# Tuning a nanobody against a Lysobacter receiver domain

A phenylalanine on a helix rich in glutamates marks this site on a response regulator receiver domain-containing protein from Lysobacter. Every structure and every effect on binding described here came from a computer model's assessment of the interface, and none was measured.

Target sequence: MSWRLLFVDDAEEDVELAEFALSELAVPWTRRRVATRDELIAALRDYDPHLVLCDLNLPGFCWEEARQLVFAAAPSPQFAVLTGAVEQAEHLAGLPVWDKNRLDRLPRQVSALLAPLRAAPAA

Starting nanobody: QLQLVESGGGLVQAGGSLRLSCTASGSLVYRGWFRQGPGKEREFVASITAAARNEYYVDSVKGRFTISRDNAKNTLYLQMNSLKSEDTAVYYCAAHHRLRWITDNHWGKGTRVTVSS

This is the structural model for those sequences.
Amino acid sequence: MSWRLLFVDDAEEDVELAEFALSELAVPWTRRRVATRDELIAALRDYDPHLVLCDLNLPGFCWEEARQLVFAAAPSPQFAVLTGAVEQAEHLAGLPVWDKNRLDRLPRQVSALLAPLRAAPAA
Amino acid sequence: QLQLVESGGGLVQAGGSLRLSCTASGSLVYRGWFRQGPGKEREFVASITAAARNEYYVDSVKGRFTISRDNAKNTLYLQMNSLKSEDTAVYYCAAHHRLRWITDNHWGKGTRVTVSS
């Protein structure tokens, strides 16, 4: 079993840095990147992610709409904000807000959010 | 199956410098370095994007380590300056296939760095 990670982010190189930081995860994982509303809708259907990592600054598409689309999906993925502008997100109580400037934390952050749903092989 | 070959490790006094290299064959995109200290879990050190325009370093190595890539030689480098005893570890190079969007990480065998005080 592998974790399916969906990045909603138009900054391709930011996603490259994040996915490399996740190389140490013990659980098998895959990732996909989308940048538009239509791509997100298709990925929620066709990729069926366990976790969506959403940037705050998306061109032509607000992160609040992305959150709504994710929460409406069945099954609903976990949702976290991954941003370089953490100060813009300080008021987002109830959402995990993760810092693109602290990618060393990302494996633990991902594991903590997904492990209750699917642990690494318990045996 | 593609291979990564790390080199440049060794024994060095605290405050010294080493330069690690990682060379691989094929279509791999070199991404960065991890390390594993004695009795510790593997940890992320530094990474660089495919276009070599953006770099990331963990706080403990910022200002001391520099990652770079020479695409013509298919080689990734890690310049390590002002080495400290806590930098003692086996250093691993990691890469992804350029044309695959699933995570297909390839790990080298590692090169040992020992920093003595």

Numbering runs sequentially along each chain, not by an antibody scheme. Initially, binder F34, F44, S47 and A94 surrounded that phenylalanine, target F20. The second binding loop, CDR2, faced target E13, E16 and L17, while CDR3 lay along target W29 to R31.

## Round 1: R53L/I102T

R53L/I102T ranked lower than the starting design, which remained the current lead. Binder R53 had formed a salt bridge with target E13, and I102 had rested against target T30. The variant could not be placed reliably, so lost charge pairing is only a possible explanation.

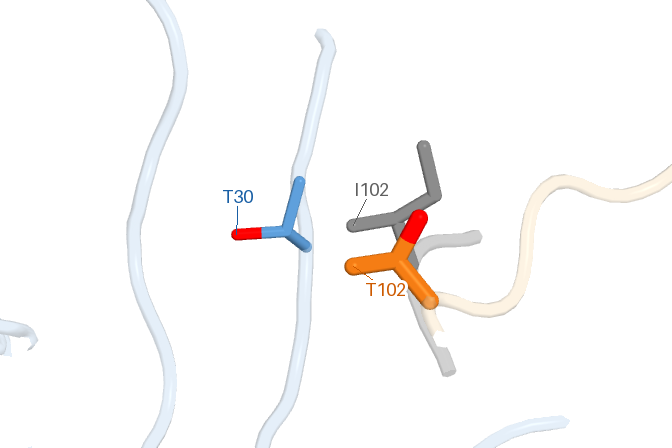
I102T beside target T30, with the old side chain gray, the new one orange and target residues blue. In every panel, a dashed line is a polar contact in that particular model; the text follows the consensus of the predictions, so the two can differ.

## Round 2: T103A/N105I

T103A/N105I was predicted to impair binding and was dropped. In CDR3, T103 had touched target W29, and N105 target S23. Both swaps removed polar groups, but no dependable structure showed the consequences.

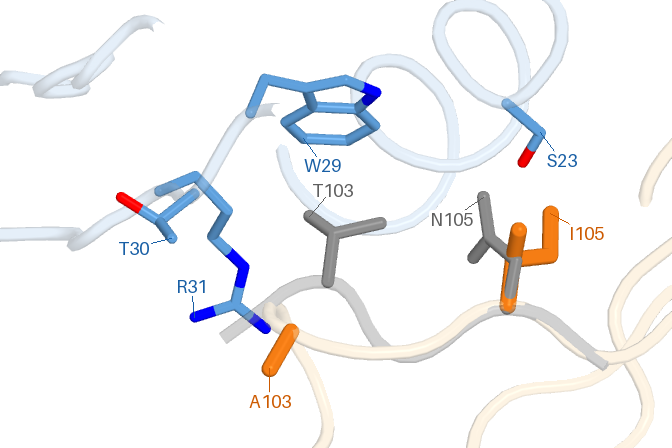
N105I/T103A overlaid on the earlier pose, with target S23, W29, T30 and R31.

## Round 3: A51F/T103S

With A51F/T103S, predicted binding diminished. Binder A51 had only grazed target E13, and phenylalanine added bulk near that charge. Serine removed a methyl group from the residue lying against target W29. The new contacts were uncertain.

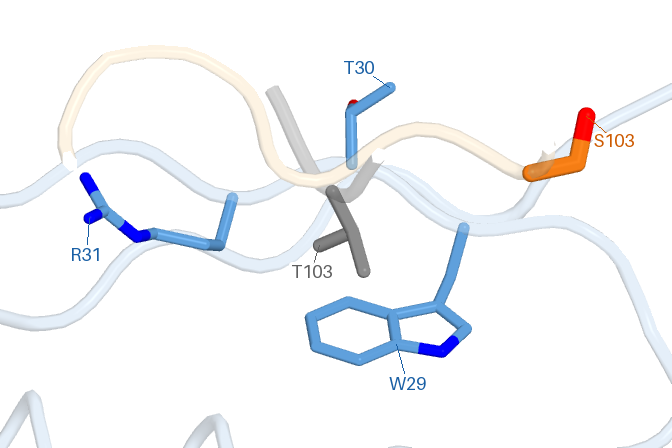
T103S superimposed on the earlier pose, near target W29, T30 and R31.

## Round 4: R53Y/W101Y

R53Y/W101Y was predicted to destabilize the complex. Tyrosine could not reproduce the salt bridge to target E13, and it offered a smaller ring where binder W101 had met target R31. Either loss may have mattered, though no clear arrangement emerged.

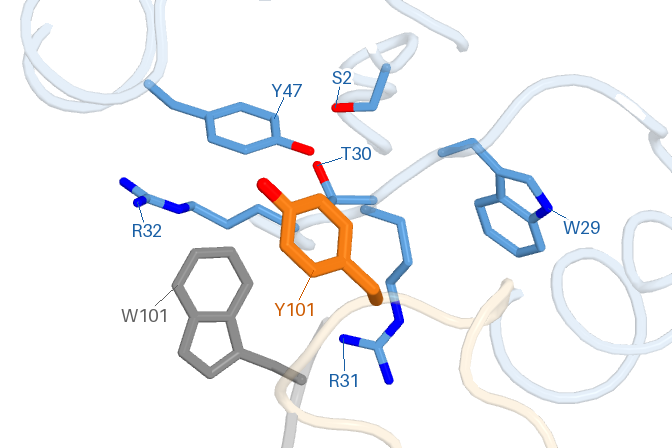
W101Y on the earlier pose, among target S2, W29, T30, R31, R32 and Y47.

## Round 5: T49R/A50V

The pair T49R/A50V ranked lower. Binder T49 had hydrogen-bonded to target E13 while nestling against E16 and L17, and the backbone of binder A50 had bonded to target E16. Arginine complements glutamate in charge but may have been too long here; its placement was unresolved.

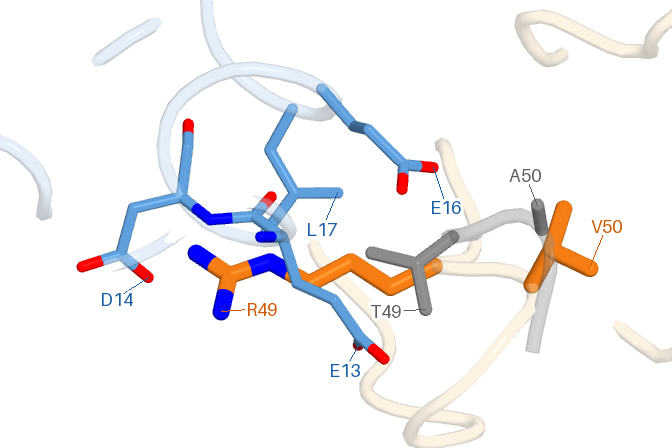
T49R/A50V overlaid on the earlier pose, with target E13, D14, E16 and L17.

## Round 6: T49K/R53G/W101D

T49K/R53G/W101D was predicted to diminish binding. It removed the threonine hydroxyl and arginine charge that had engaged target E13, along with the ring against target R31. The modelling was too uncertain to show whether the new charges found partners.

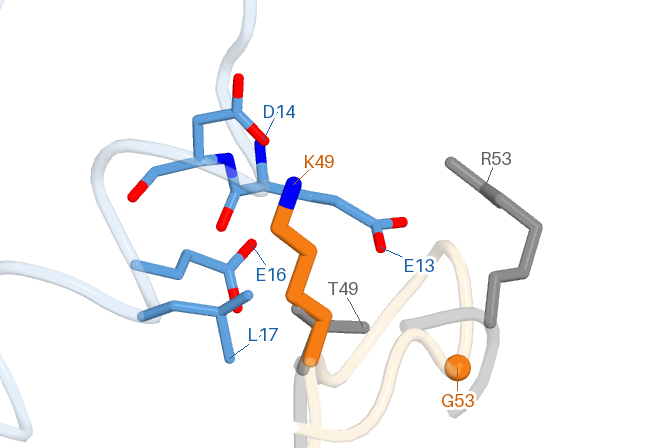
T49K/R53G on the earlier pose, beside target E13, D14, E16 and L17.

## Round 7: R53S/N105D

R53S/N105D ranked below the current lead. Serine gave up the salt bridge to target E13, while aspartate introduced a charge where asparagine had touched target S23. A more negative binder may suit this acidic helix poorly, although no trustworthy pose confirmed that.

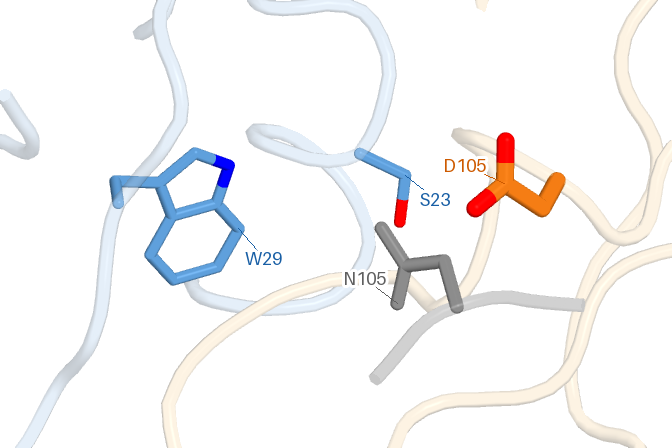
N105D superimposed on the earlier pose, near target S23 and W29.

## Round 8: S47R/N105P

The prediction for S47R/N105P was impaired binding. Small binder S47 had sat against target F20, where arginine might not fit. Proline would restrict the CDR3 backbone near target S23. Without a settled structure, both explanations remained tentative.

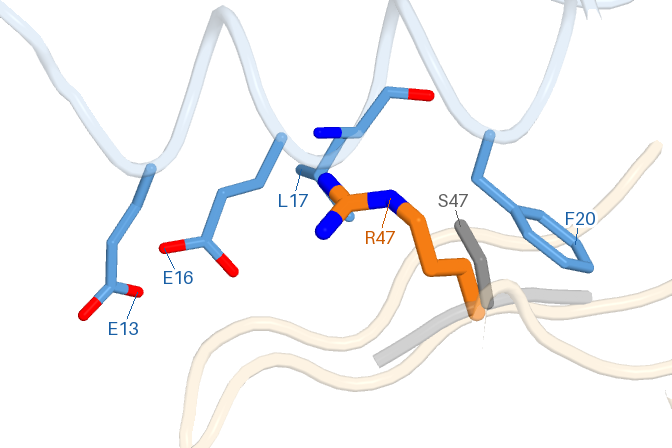
S47R on the earlier pose, facing target E13, E16, L17 and F20.

## Round 9: G32F/W101Y

G32F/W101Y ranked lower, leaving the starting design in place. Binder G32 had only brushed target F20, and a ring there might have crowded its neighbours. Tyrosine also shrank the side chain facing target R31. Neither new residue could be positioned with confidence.

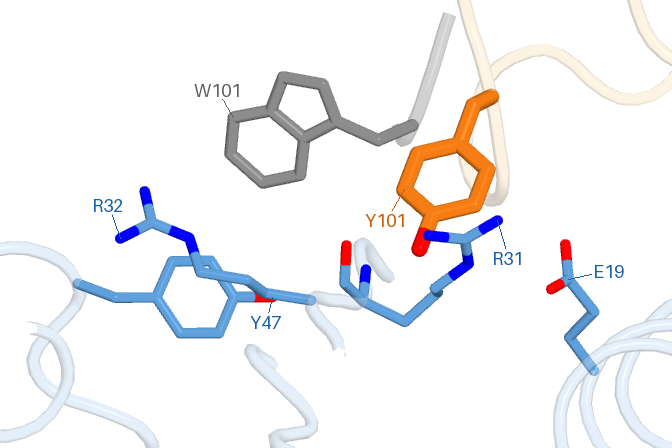
W101Y overlaid on the earlier pose, with target E19, R31, R32 and Y47.

## Round 10: N54S/I102Y

N54S/I102Y was predicted to improve binding and became the current lead. In CDR2, S54 kept asparagine's hydrogen bonding and packing with target E13 and added a backbone hydrogen bond to it. In CDR3, Y102 lay against target P28 and W29, whereas isoleucine had touched T30. The shorter serine may have let its loop settle closer, or the aromatic ring may have covered the strand better. The round did not separate these possibilities.

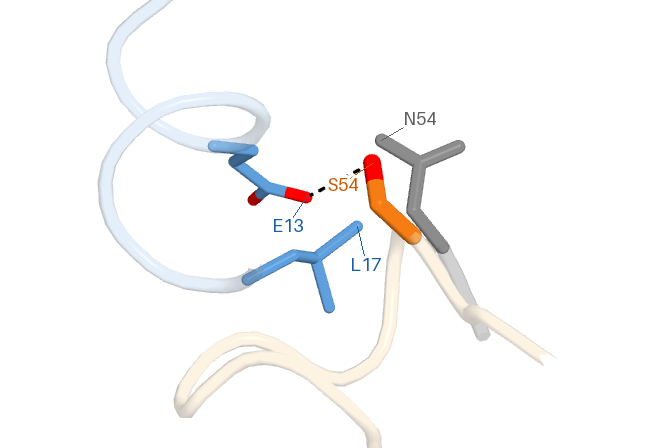
N54S beside target E13 and L17.

## Round 11: G32Y/T49Y/R53S

G32Y/T49Y/R53S ranked far lower than the current lead and was discarded. Large rings replaced small residues near target F20 and L17, and the salt bridge from binder R53 to target E13 was forfeited. Crowding and lost charge pairing are plausible causes, but the variant's position was indeterminate.

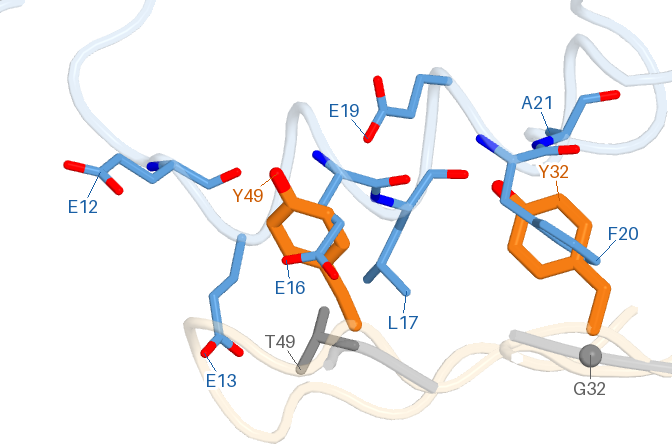
T49Y/G32Y on the earlier pose, with target residues including E13, E16, L17 and F20.

## Round 12: G32T/I48V

G32T/I48V was predicted to destabilize the complex severely. Binder G32 and I48 had made only glancing contact with target F20 and L17, respectively, and no reliable new pose emerged. The contacts do not explain so large an effect; altered packing within the nanobody is one possibility.

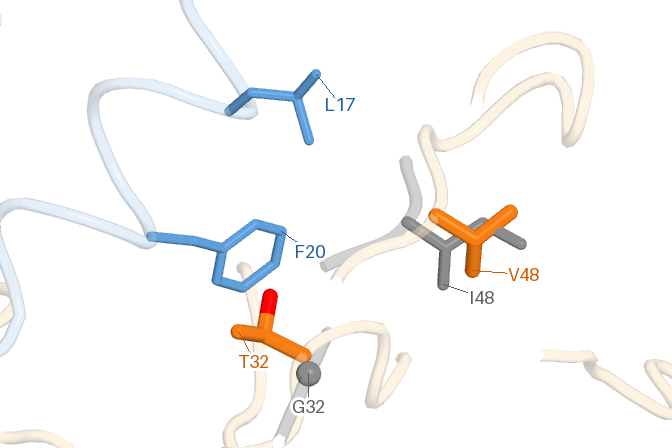
G32T/I48V near target L17 and F20.

## Round 13: R31P/A50Y

Predicted binding diminished sharply with R31P/A50Y. In the current lead, binder R31 had touched target F20 and formed salt bridges with E16 and E19. Proline removed that charge, while tyrosine may have disturbed the backbone bond from binder position 50 to target E16. The resulting geometry was unclear.

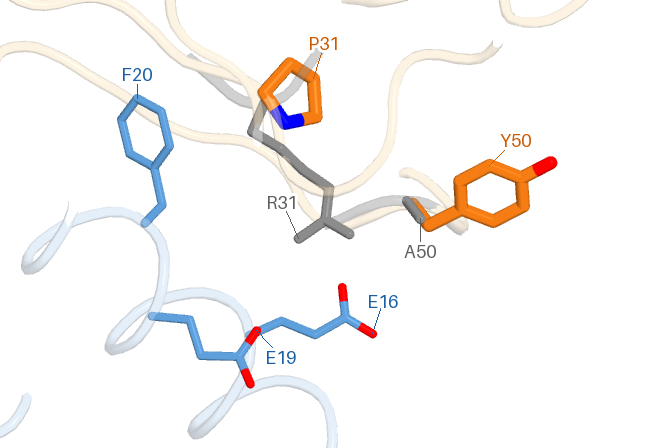
R31P/A50Y beside target E16, E19 and F20.

## Round 14: S47D/E55R/Y102A

S47D/E55R/Y102A ranked much lower. Aspartate put a charge at a position facing target F20, where shedding water could be costly. Alanine removed the ring against target P28 and W29, while binder E55 had scarcely reached target L17. No credible pose helped to apportion the loss.

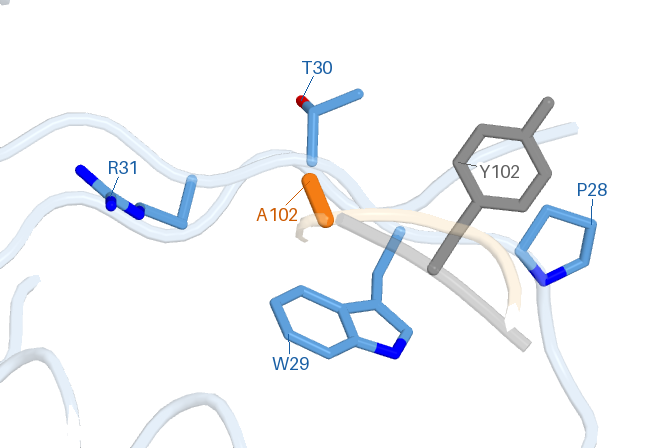
Y102A superimposed on the earlier pose, with target P28, W29, T30 and R31.

## Round 15: S47D/R53K/Y56W

S47D/R53K/Y56W was predicted to impair binding greatly. Binder Y56, just beyond CDR2, had contacted target L17 and N101 to L103, hydrogen-bonding to the target backbone and to D104. Tryptophan is larger and lacks that hydroxyl. Lysine retained the charge facing target E13, but aspartate near F20 was another possible liability. The new contacts could not be established.

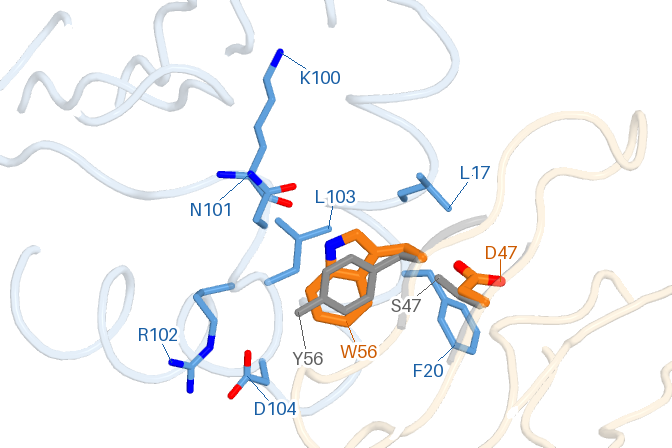
Y56W/S47D on the earlier pose, with target L17, F20 and K100 to D104.

## Round 16: R100D/N105T

R100D/N105T was predicted to stabilize the complex and was carried forward. Neither residue at binder position 100 touched the target consistently. T105 stayed against target S23 but lacked asparagine's hydrogen bonds in this model. Elsewhere, binder Y30 gained contact with target E16, and binder F34 with target S23, while binder R31 lost its salt bridge to target E19 and its packing against F20. This mixed exchange does not clearly explain the gain.

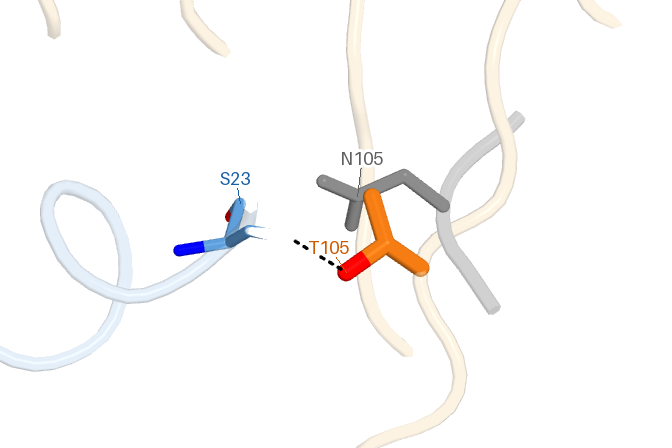
N105T beside target S23.

## Round 17: V29Y/Y30R/H97L

V29Y/Y30R/H97L was predicted to boost binding greatly and became the current lead. In CDR1, Y29 reached target E16, where valine had made no lasting contact. R30 preserved tyrosine's contacts with target E16 and F20 and added a salt bridge to E19, despite approaching the like charge of target R31. Binder position 97 had no steady partner before or after. Binder T103 also gained a backbone-to-backbone hydrogen bond with target W29. Better coverage of the acidic helix may explain the result, though no swap was tested alone.

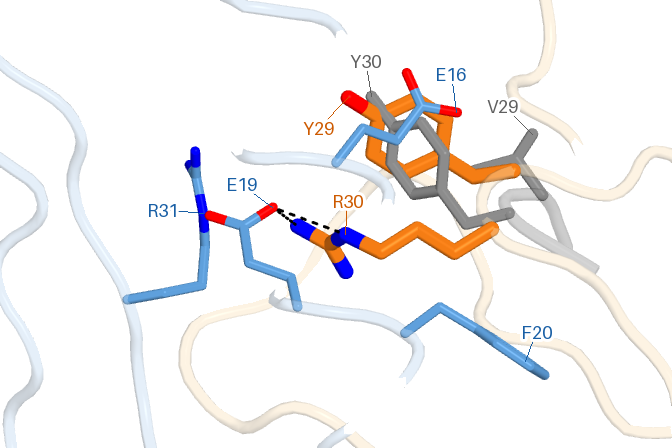
Y30R/V29Y with target E16, E19, F20 and R31.

## Round 18: R31M/T49K

R31M/T49K ranked far lower and was not kept. Binder position 31 only skimmed target F20 with either side chain. K49 formed salt bridges with target E13 and E16, replacing threonine's hydrogen bond and close packing. Binder Y29 gained a hydrogen bond to target E16, while binder R30 abandoned target E19 to pair with E13 and E16. The new charge pairs apparently could not repay the lost fit.

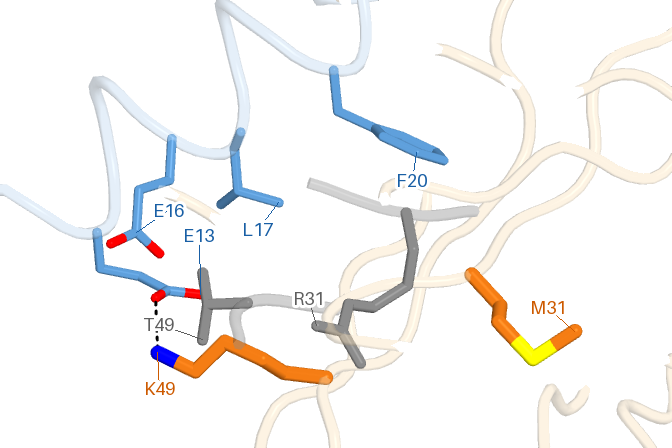
T49K/R31M beside target E13, E16, L17 and F20.

## What this target wants

The best design came from round 17 and ranked far higher than the start, carrying V29Y/Y30R/N54S/H97L/R100D/I102Y/N105T.

Final nanobody: QLQLVESGGGLVQAGGSLRLSCTASGSLYRRGWFRQGPGKEREFVASITAAARSEYYVDSVKGRFTISRDNAKNTLYLQMNSLKSEDTAVYYCAAHLRLDWYTDTHWGKGTRVTVSS

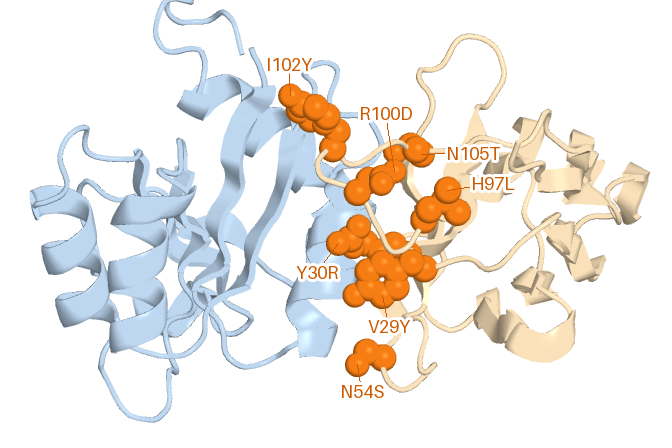
The final complex, with the target pale blue, the binder pale orange and side chains that differ from the start as orange spheres.

The predictions favor an aromatic cradle around target F20, built from binder F34 and F44 with small residues at 32, 47 and 94. They favor compact hydrogen-bonding residues, binder T49 and S54, against target E13, and arginines at binder 53 and 30 to pair with target E13 and E19. Tyrosines suit the flanks: binder Y29 on target E16, binder Y56 along target N101 to D104, and binder Y102, which finished against target S2 and T30. Binder T103 and T105 ended with hydrogen bonds to the backbone of target W29 and S23, respectively.

The predictions disfavor long or bulky residues at binder 49, charge at 47, enlarging G32, and replacing R53 or W101. Because every swap came with others, these cautions rest on recurring patterns rather than isolated effects. On this acidic helix, positive charge appears favored where it preserves the existing packing.